A binder for this site on an HxlR family transcriptional regulator from Actinomycetes had to satisfy two kinds of chemistry at once. Helices presented greasy side chains among polar groups and exposed backbone, while a neighboring loop and strands brought charges close by. Covering the nonpolar patches meant displacing water from polar atoms that would then need other partners.

The target sequence was: MATGLTGYDLLAEACPTRQVVYRLGDKWTLLVLYALSQRPHRFRELQRAVEGISQRMLTQTLRGLERDGLVDRAVAPTTPPQVTYSLTALGISLSDVVVRVRVWAYENIERIEIARHSYDAAADSDMQ

The starting binder, a nanobody of 112 residues, was: EVQLVESGGGLVQAGGSLRLSCVASGITSSTLYMAWYRQPPGNERDWVATINGGYTFYADSVKGRFTVSRDNAKNTLYLQMNSLEPEDTATYYCWDFRYKIWGQGTLVTVSS

Folding the sequences together gives this model.
Amino acid sequence: MATGLTGYDLLAEACPTRQVVYRLGDKWTLLVLYALSQRPHRFRELQRAVEGISQRMLTQTLRGLERDGLVDRAVAPTTPPQVTYSLTALGISLSDVVVRVRVWAYENIERIEIARHSYDAAADSDMQ
Amino acid sequence: EVQLVESGGGLVQAGGSLRLSCVASGITSSTLYMAWYRQPPGNERDWVATINGGYTFYADSVKGRFTVSRDNAKNTLYLQMNSLEPEDTATYYCWDFRYKIWGQGTLVTVSS
């Protein structure tokens, strides 16, 4: 074993790979990546596509994704300047995972709702 | 050096069908993230459809009428266009998101 960097442990507190998992666990980050997995967007298009996101939250999310090398921000030299966000090569490699999360969620939401209903019914019982 | 060459455009009557092809050459990876765009006369290039990891996405204006697909053995992206309308008249381009390149385009004219 000569590869000192192959020893990552996601369950270790200091493991740097946790930063990636924490980012993906944010609902805005996952939704923004899903929208960009379909096509590039301008800021306002992306804000409309991700319903409920504020301008500040979208800015913060995009800056984090750009900092992680997952999203490119391209500025065309027009008047006014046109800014477009797209996935990098690294971001494209992640987009397959993001789309699979969506597929799993769509396929299982009804099963999850049934389970939630059963749990809530049992929790309301005074006969416990 | 990756090149994209579209073909299959032409004149078709409203209600008709047409299949476009985009042949990619110089490919170094089987994992492609590609799309079809179209540019109506005098207008900006609009997104039509994307294929990513076997999943497909469509603009609302073409859902149910257009199908994007890929033949990996031929390194070819297809766009099957059914129930064509005069509003579908445009030059159609394929786009590769990884290499950030366009094809030359193929003209589709839908007569009323």

Residues are numbered sequentially along each chain, not by an antibody convention. Nothing was measured: the structures were predicted, and every effect on binding was judged from how a model rated the interface. Each variant was built on and compared with the template, the best design up to that point.

The first variant changed binder Tyr33 to Thr, Phe97 to Met and Lys100 to Ser. Tyr33, in CDR1, had hydrogen-bonded to the backbone of target Leu36 and Ser37 and rested against Ser37 and Ile92. In CDR3, Phe97 had lain on target Arg39 and Pro40, and Lys100 had formed a salt bridge with Asp72. The variant ranked worse, and the model could not place it reliably. Rings and a charge had gone together, so no single swap could be blamed.

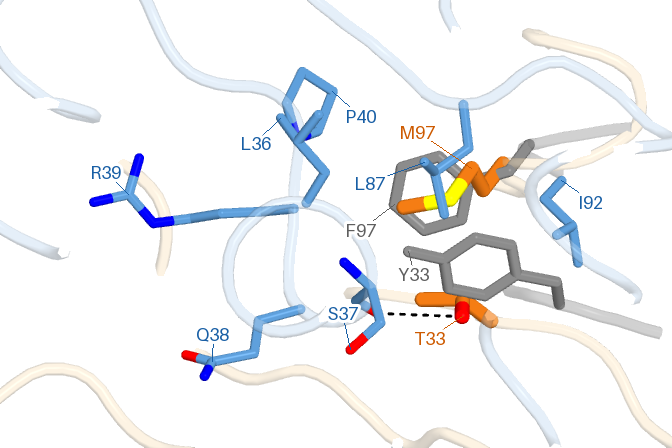
Binder Phe97 to Met and Tyr33 to Thr near target Ser37, Pro40 and Ile92, with old side chains gray, new ones orange and target residues blue. The close-ups each come from a single predicted structure, whose polar contacts are dashed; the description keeps to bonds found in a majority of the models.

Binder Phe57 to Arg altered a CDR2 ring that had nestled against target Tyr34, Gln38 and Val99. The swap was computed to be unfavorable and left the binding geometry uncertain. A flexible, charged chain was probably a poor substitute for a flat ring on this largely nonpolar patch.

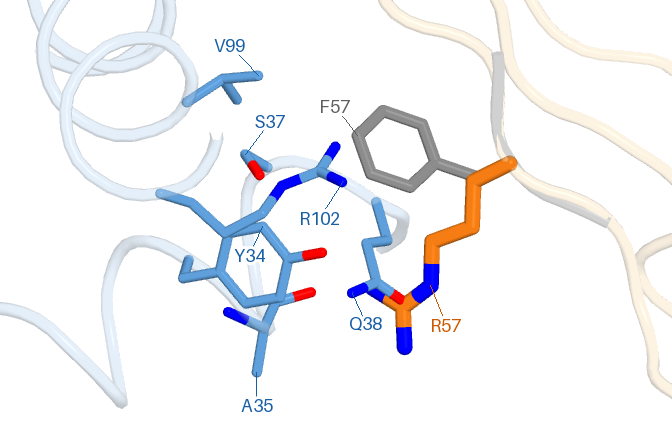
Binder Phe57 to Arg, overlaid on the template pose, near target Tyr34, Gln38 and Val99.

Binder Asn52 to Lys was then paired with Phe57 to Val, at that same patch. Asn52, also in CDR2, had hydrogen-bonded to target Ser95 and the backbone of Ser37. The pair was inferior by the score, with no dependable complex. Lysine cannot reproduce an amide's compact donor and acceptor, and valine covers less than a ring; either could have mattered.

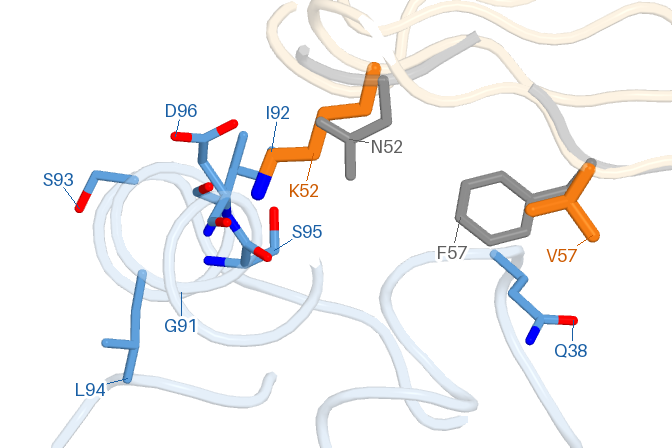
Binder Asn52 to Lys and Phe57 to Val, overlaid on the template pose, near target Gln38 and Ser95.

Another variant combined binder Tyr55 to Arg with Phe57 to Ala. These neighboring CDR2 rings had shared target Val99, with Tyr55 also reaching Val103. The change was expected to hurt, and no clear docking emerged, plausibly because the helical valines had lost their aromatic cover.

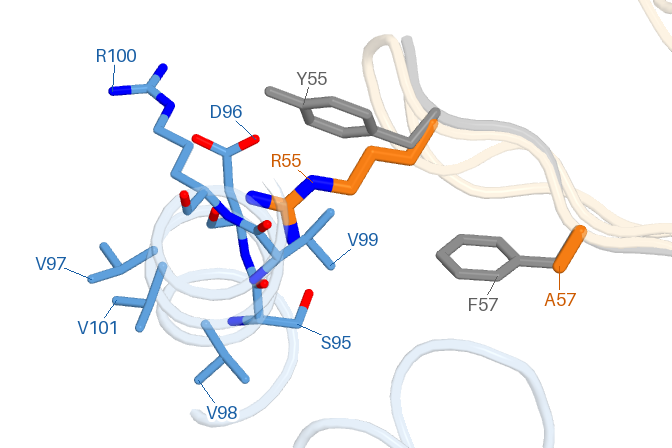
Binder Tyr55 to Arg and Phe57 to Ala, overlaid on the template pose, near target Asp96, Val99 and Arg100.

Binder Asn52 to Pro, on its own, replaced the amide that had linked target Ser37 and Ser95. It ranked worse and could not be positioned with confidence. Proline has no polar side-chain atoms and restricts the backbone, so the cost may have come from lost hydrogen bonds, a distorted loop or both.

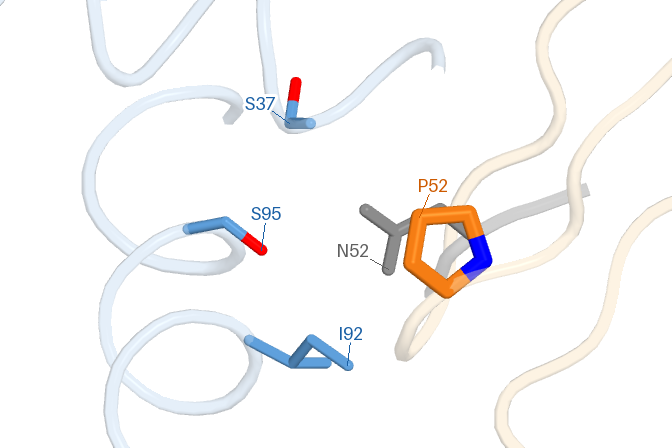
Binder Asn52 to Pro near target Ser37, Ile92 and Ser95.

Binder Tyr33 to Phe removed only the hydroxyl from a residue that had bonded to the backbone of target Leu36 and Ser37 and touched Ser37 and Ile92. This swap ranked better and gave a new template. The ring kept its packing on Ser37 and Ile92 without the hydrogen bonds. A buried hydroxyl must repay the cost of shedding water, and this one perhaps had not.

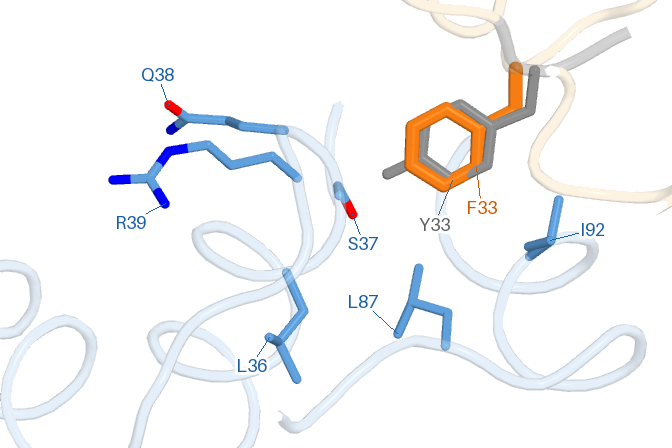
Binder Tyr33 to Phe near target Leu36, Ser37 and Ile92.

On the Phe33 template, binder Tyr55 to Phe accompanied Phe57 to Arg, changing the ring over target Val99 and Val103 and the ring against Tyr34, Gln38 and Val99. The result was far inferior by the score, and its placement was unresolved. Arg57 had already fared poorly alone and was the likelier culprit, although the effect of Phe55 was not isolated.

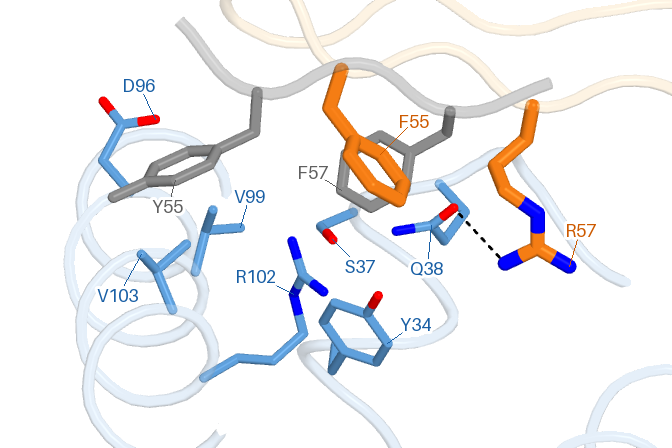
Binder Phe57 to Arg and Tyr55 to Phe near target Tyr34, Val99 and Val103.

Binder Phe33 to Val, Thr50 to Phe and Tyr55 to Thr came together. Phe33 had covered target Ser37 and Ile92, and Tyr55 the valines; Thr50, in CDR2, had touched Gln38 and hydrogen-bonded to its backbone. The combination was computed to be strongly unfavorable, with no trustworthy pose. Shrinking the rings while putting bulk in place of a small hydroxyl residue probably spoiled the fit.

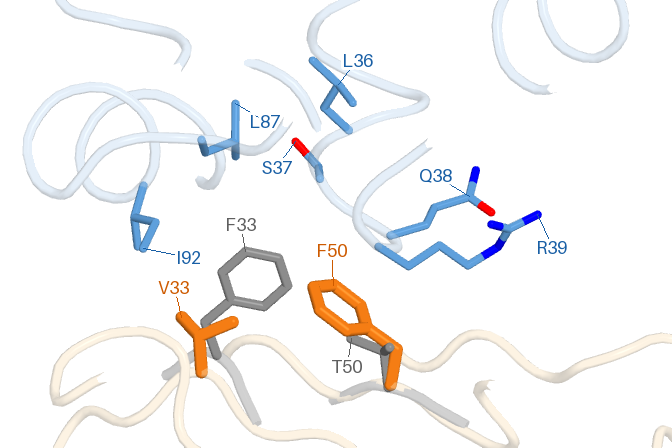
Binder Phe33 to Val and Thr50 to Phe, overlaid on the template pose, near target Ser37, Gln38 and Ile92.

Binder Thr50 to Ile changed only the residue bonded to the backbone of target Gln38. It ranked far worse, and the model settled on no convincing arrangement. Isoleucine keeps threonine's branching but is larger and has no hydroxyl, so it may have crowded Gln38 and left its backbone without a partner.

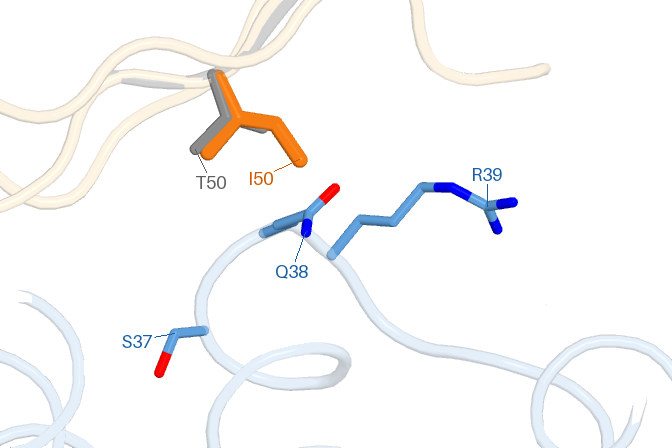
Binder Thr50 to Ile, overlaid on the template pose, near target Ser37, Gln38 and Arg39.

Binder Phe57 to Val returned alongside Lys100 to Arg, altering the ring on target Tyr34, Gln38 and Val99 and the salt bridge to Asp72. The pair was expected to hurt badly and yielded no reliable structure. Since arginine preserved the positive charge, suspicion fell more on the missing ring, though the swaps were not separated.

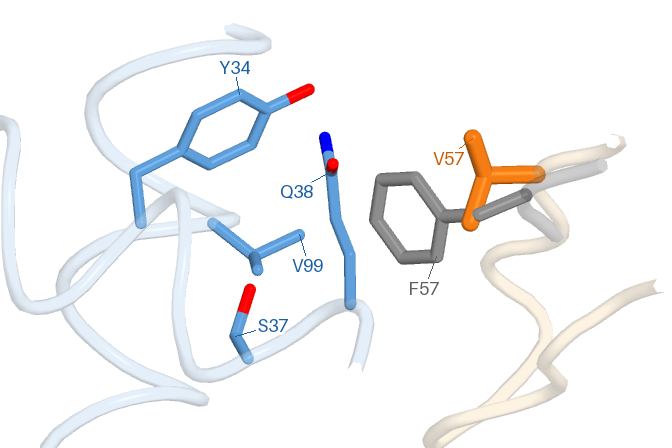
Binder Phe57 to Val near target Tyr34, Gln38 and Val99.

Binder Phe97 to Glu put an acid where a ring had lain on the target loop at Arg39 and Pro40. The swap was computed to be favorable and was carried forward. Glu97 touched Pro40 and Ile92 instead, and binder Lys100 lost its salt bridge with Asp72. Glu97 formed no salt bridge with Arg39, so the contacts did not readily explain the gain; a slimmer, polar side chain may have let CDR3 settle differently.

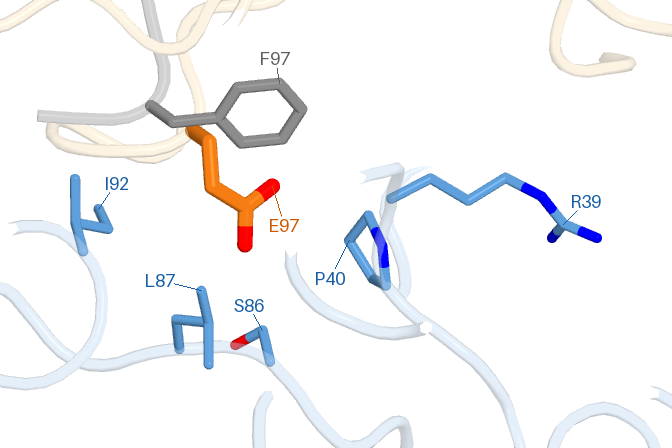
Binder Phe97 to Glu near target Arg39, Pro40 and Ile92.

With Phe33 and Glu97 in place, binder Tyr55 to Arg replaced a ring that now touched target Asp96 as well as Val99 and Val103. The variant ranked far worse and lacked a credible docking. Any attraction to Asp96 apparently failed to compensate for the lost ring, and the target's nearby Arg100 may have repelled the added charge.

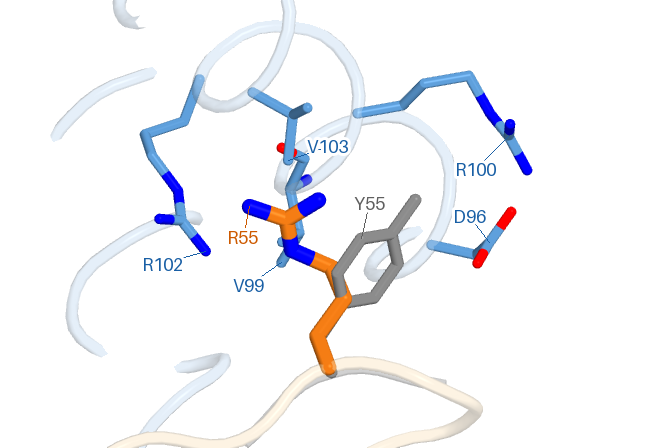
Binder Tyr55 to Arg, overlaid on the template pose, near target Asp96, Val99, Arg100 and Val103.

Binder Thr31 to Phe and Lys100 to Phe added rings in CDR1 and CDR3. Thr31 had only grazed target Ile92, while Lys100 by now hydrogen-bonded to Ser86. By the score this variant was much inferior, and its orientation remained in doubt. The loss of a polar link to the strand, or crowding near Ile92, could have been responsible.

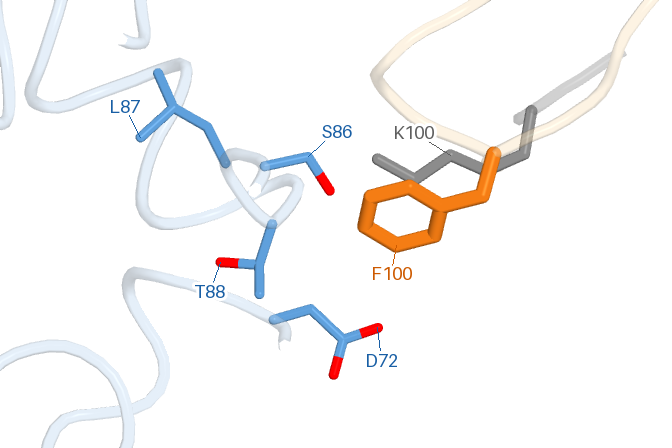
Binder Lys100 to Phe near target Asp72, Ser86 and Leu87.

Binder Phe57 to Tyr added a hydroxyl to the ring against target Tyr34, Gln38 and Val99. It ranked about the same, and the template stood. Tyr57 retained Tyr34 and Gln38 but not Val99, and binder Asn52 lost its hydrogen bond to Ser95. The ring seemed to be the important feature, with the hydroxyl bringing no net benefit.

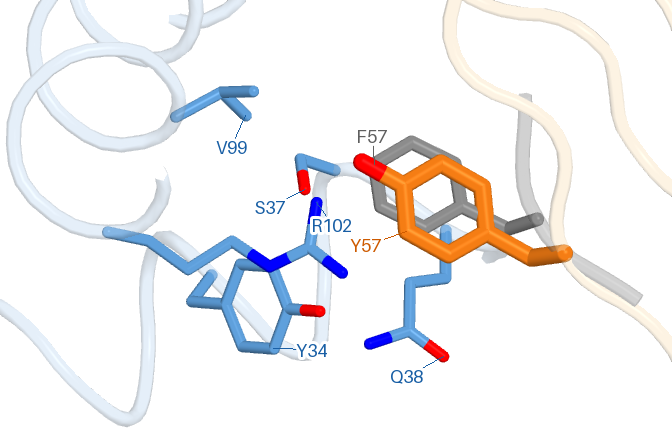
Binder Phe57 to Tyr near target Tyr34, Gln38 and Val99.

Binder Tyr55 to Trp was combined with Arg98 to Glu. Tyr55 had rested on target Asp96, Val99 and Val103, whereas Arg98, in CDR3, had merely brushed Ile92. The pair was expected to help, and both swaps entered the template. Trp55 hydrogen-bonded to Asp96 and spread across Val99, Arg100 and Val103, while Glu98 remained marginal. An indole, with its broad face and NH donor, suited this mixed helical surface, but the charge reversal at 98 could also have contributed.

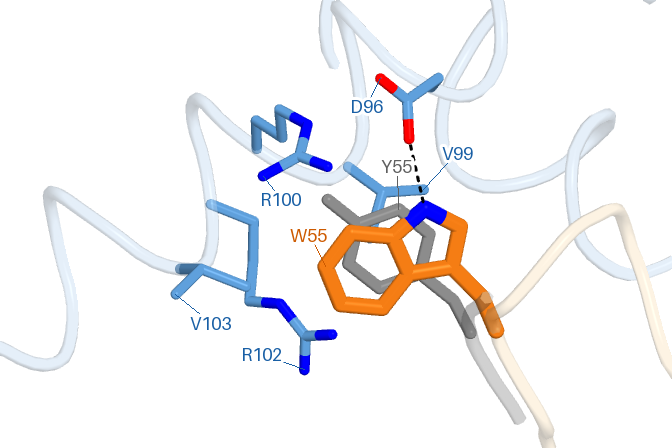
Binder Tyr55 to Trp near target Asp96, Val99, Arg100 and Val103.

Binder Phe33 to Gln, Asn52 to Asp and Lys100 to Pro then touched all three CDRs. Phe33 had packed against target Ser37, Gln38 and Ile92, Asn52 had bridged Ser37 and Ser95, and Lys100 had bonded to Ser86 and the Leu87 backbone. The variant ranked far worse, without a well-defined complex. It had surrendered a nonpolar ring and side-chain hydrogen-bond donors together, and their shares of the damage were unknown.

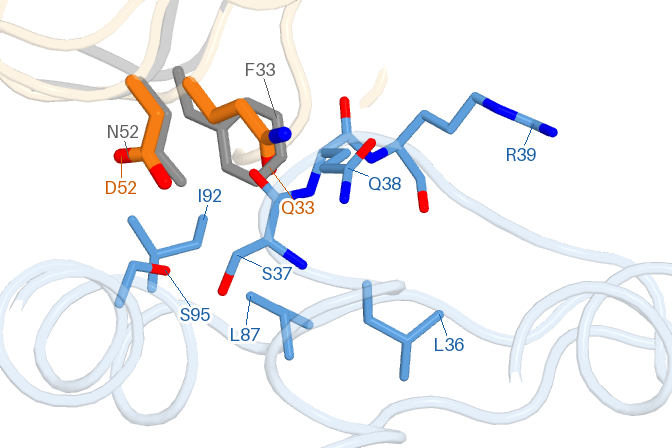
Binder Phe33 to Gln and Asn52 to Asp, overlaid on the template pose, near target Ser37, Ile92 and Ser95.

Binder Glu97 to Phe restored the original residue where glutamate had been touching target Pro40 and Ile92 and hydrogen-bonding to the Leu87 backbone. The reversal was computed to be unfavorable. The ring returned to Arg39 and Pro40, and binder Lys100 lost its bonds to Ser86 and Leu87. This suggested that a ring at 97 held CDR3 in a position less suited to meeting the strand.

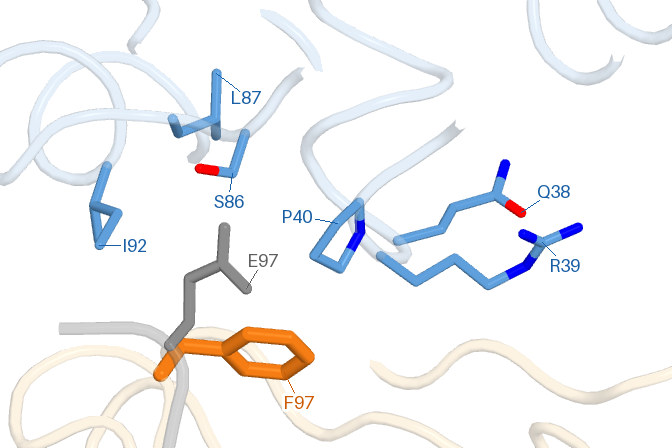
Binder Glu97 to Phe near target Arg39, Pro40, Ser86 and Leu87.

Binder Phe57 to Ser put a small polar residue in place of the ring, which in this template contacted target Tyr34 and Gln38. The swap was expected to hurt severely, and no secure pose was found. Serine presumably left that surface uncovered; of the replacements tried here, only aromatic tyrosine had been tolerated.

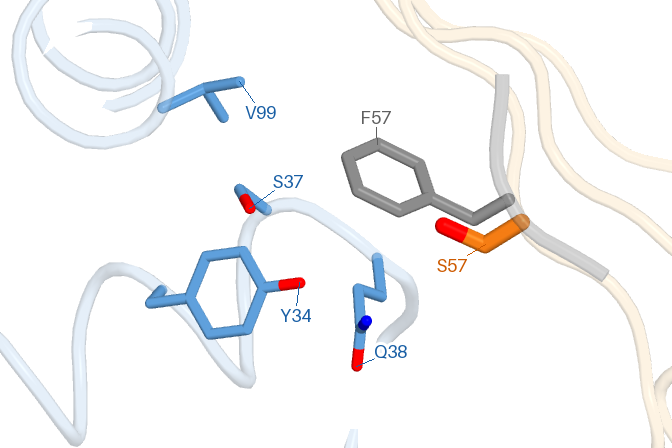
Binder Phe57 to Ser near target Tyr34, Gln38 and Val99.

Binder Thr50 to Ser, Trp95 to Tyr and Glu97 to Asn each shortened or shrank a side chain. Thr50 had touched target Gln38 and bonded to its backbone, Trp95 in CDR3 had leaned on Pro40, and Glu97 had contacted Pro40, Ile92 and the Leu87 backbone. The variant was superior by the score and became the template. Ser50 kept the backbone hydrogen bond, while Tyr95 only skimmed Pro40 and Asn97 only skimmed Pro40 and Ile92. Thinner contacts did not explain the gain. Relief of crowding was possible, but no swap could be credited individually.

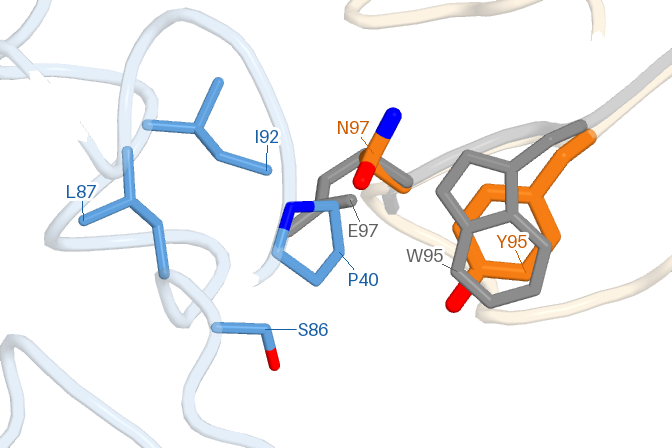
Binder Glu97 to Asn and Trp95 to Tyr near target Pro40, Leu87 and Ile92.

This design, carrying Phe33, Ser50, Trp55, Tyr95, Asn97 and Glu98, was the best overall. It ranked far better than the start, and its interface was predicted with confidence.

Its sequence was: EVQLVESGGGLVQAGGSLRLSCVASGITSSTLFMAWYRQPPGNERDWVASINGGWTFYADSVKGRFTVSRDNAKNTLYLQMNSLEPEDTATYYCYDNEYKIWGQGTLVTVSS

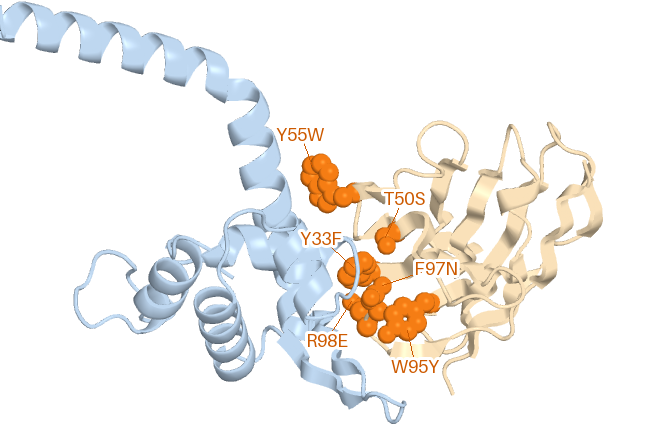
The whole final complex, with the target pale blue, the binder pale orange and side chains that differ from the start as orange spheres.

The predictions favored aromatic cover for the target's helices: binder Phe33 on Ser37, Gln38 and Ile92, Phe or Tyr at 57 on Tyr34 and Gln38, and Trp55 across Val99, Arg100 and Val103 with a hydrogen bond to Asp96. Between these rings they favored compact polar residues, a hydroxyl at binder 50 for the Gln38 backbone and Asn52 for Ser95 and the Ser37 backbone. At the edges, binder framework Trp47 lay on target Arg39, Glu98 rested on Ile92, and Lys100 bonded to Ser86 and the Leu87 backbone, though none of these was varied alone. Binder position 97 did better with a polar side chain than with phenylalanine.

The choices to avoid, by the same predictions, were arginine at binder 55 or 57, a small residue at 57, isoleucine at 50 and proline at 52, and phenylalanine was preferred to tyrosine at 33. More contact was not always better in these models: the designs that ranked highest covered the helices with rings, kept short hydrogen-bonding groups between them and touched the Pro40 loop only lightly.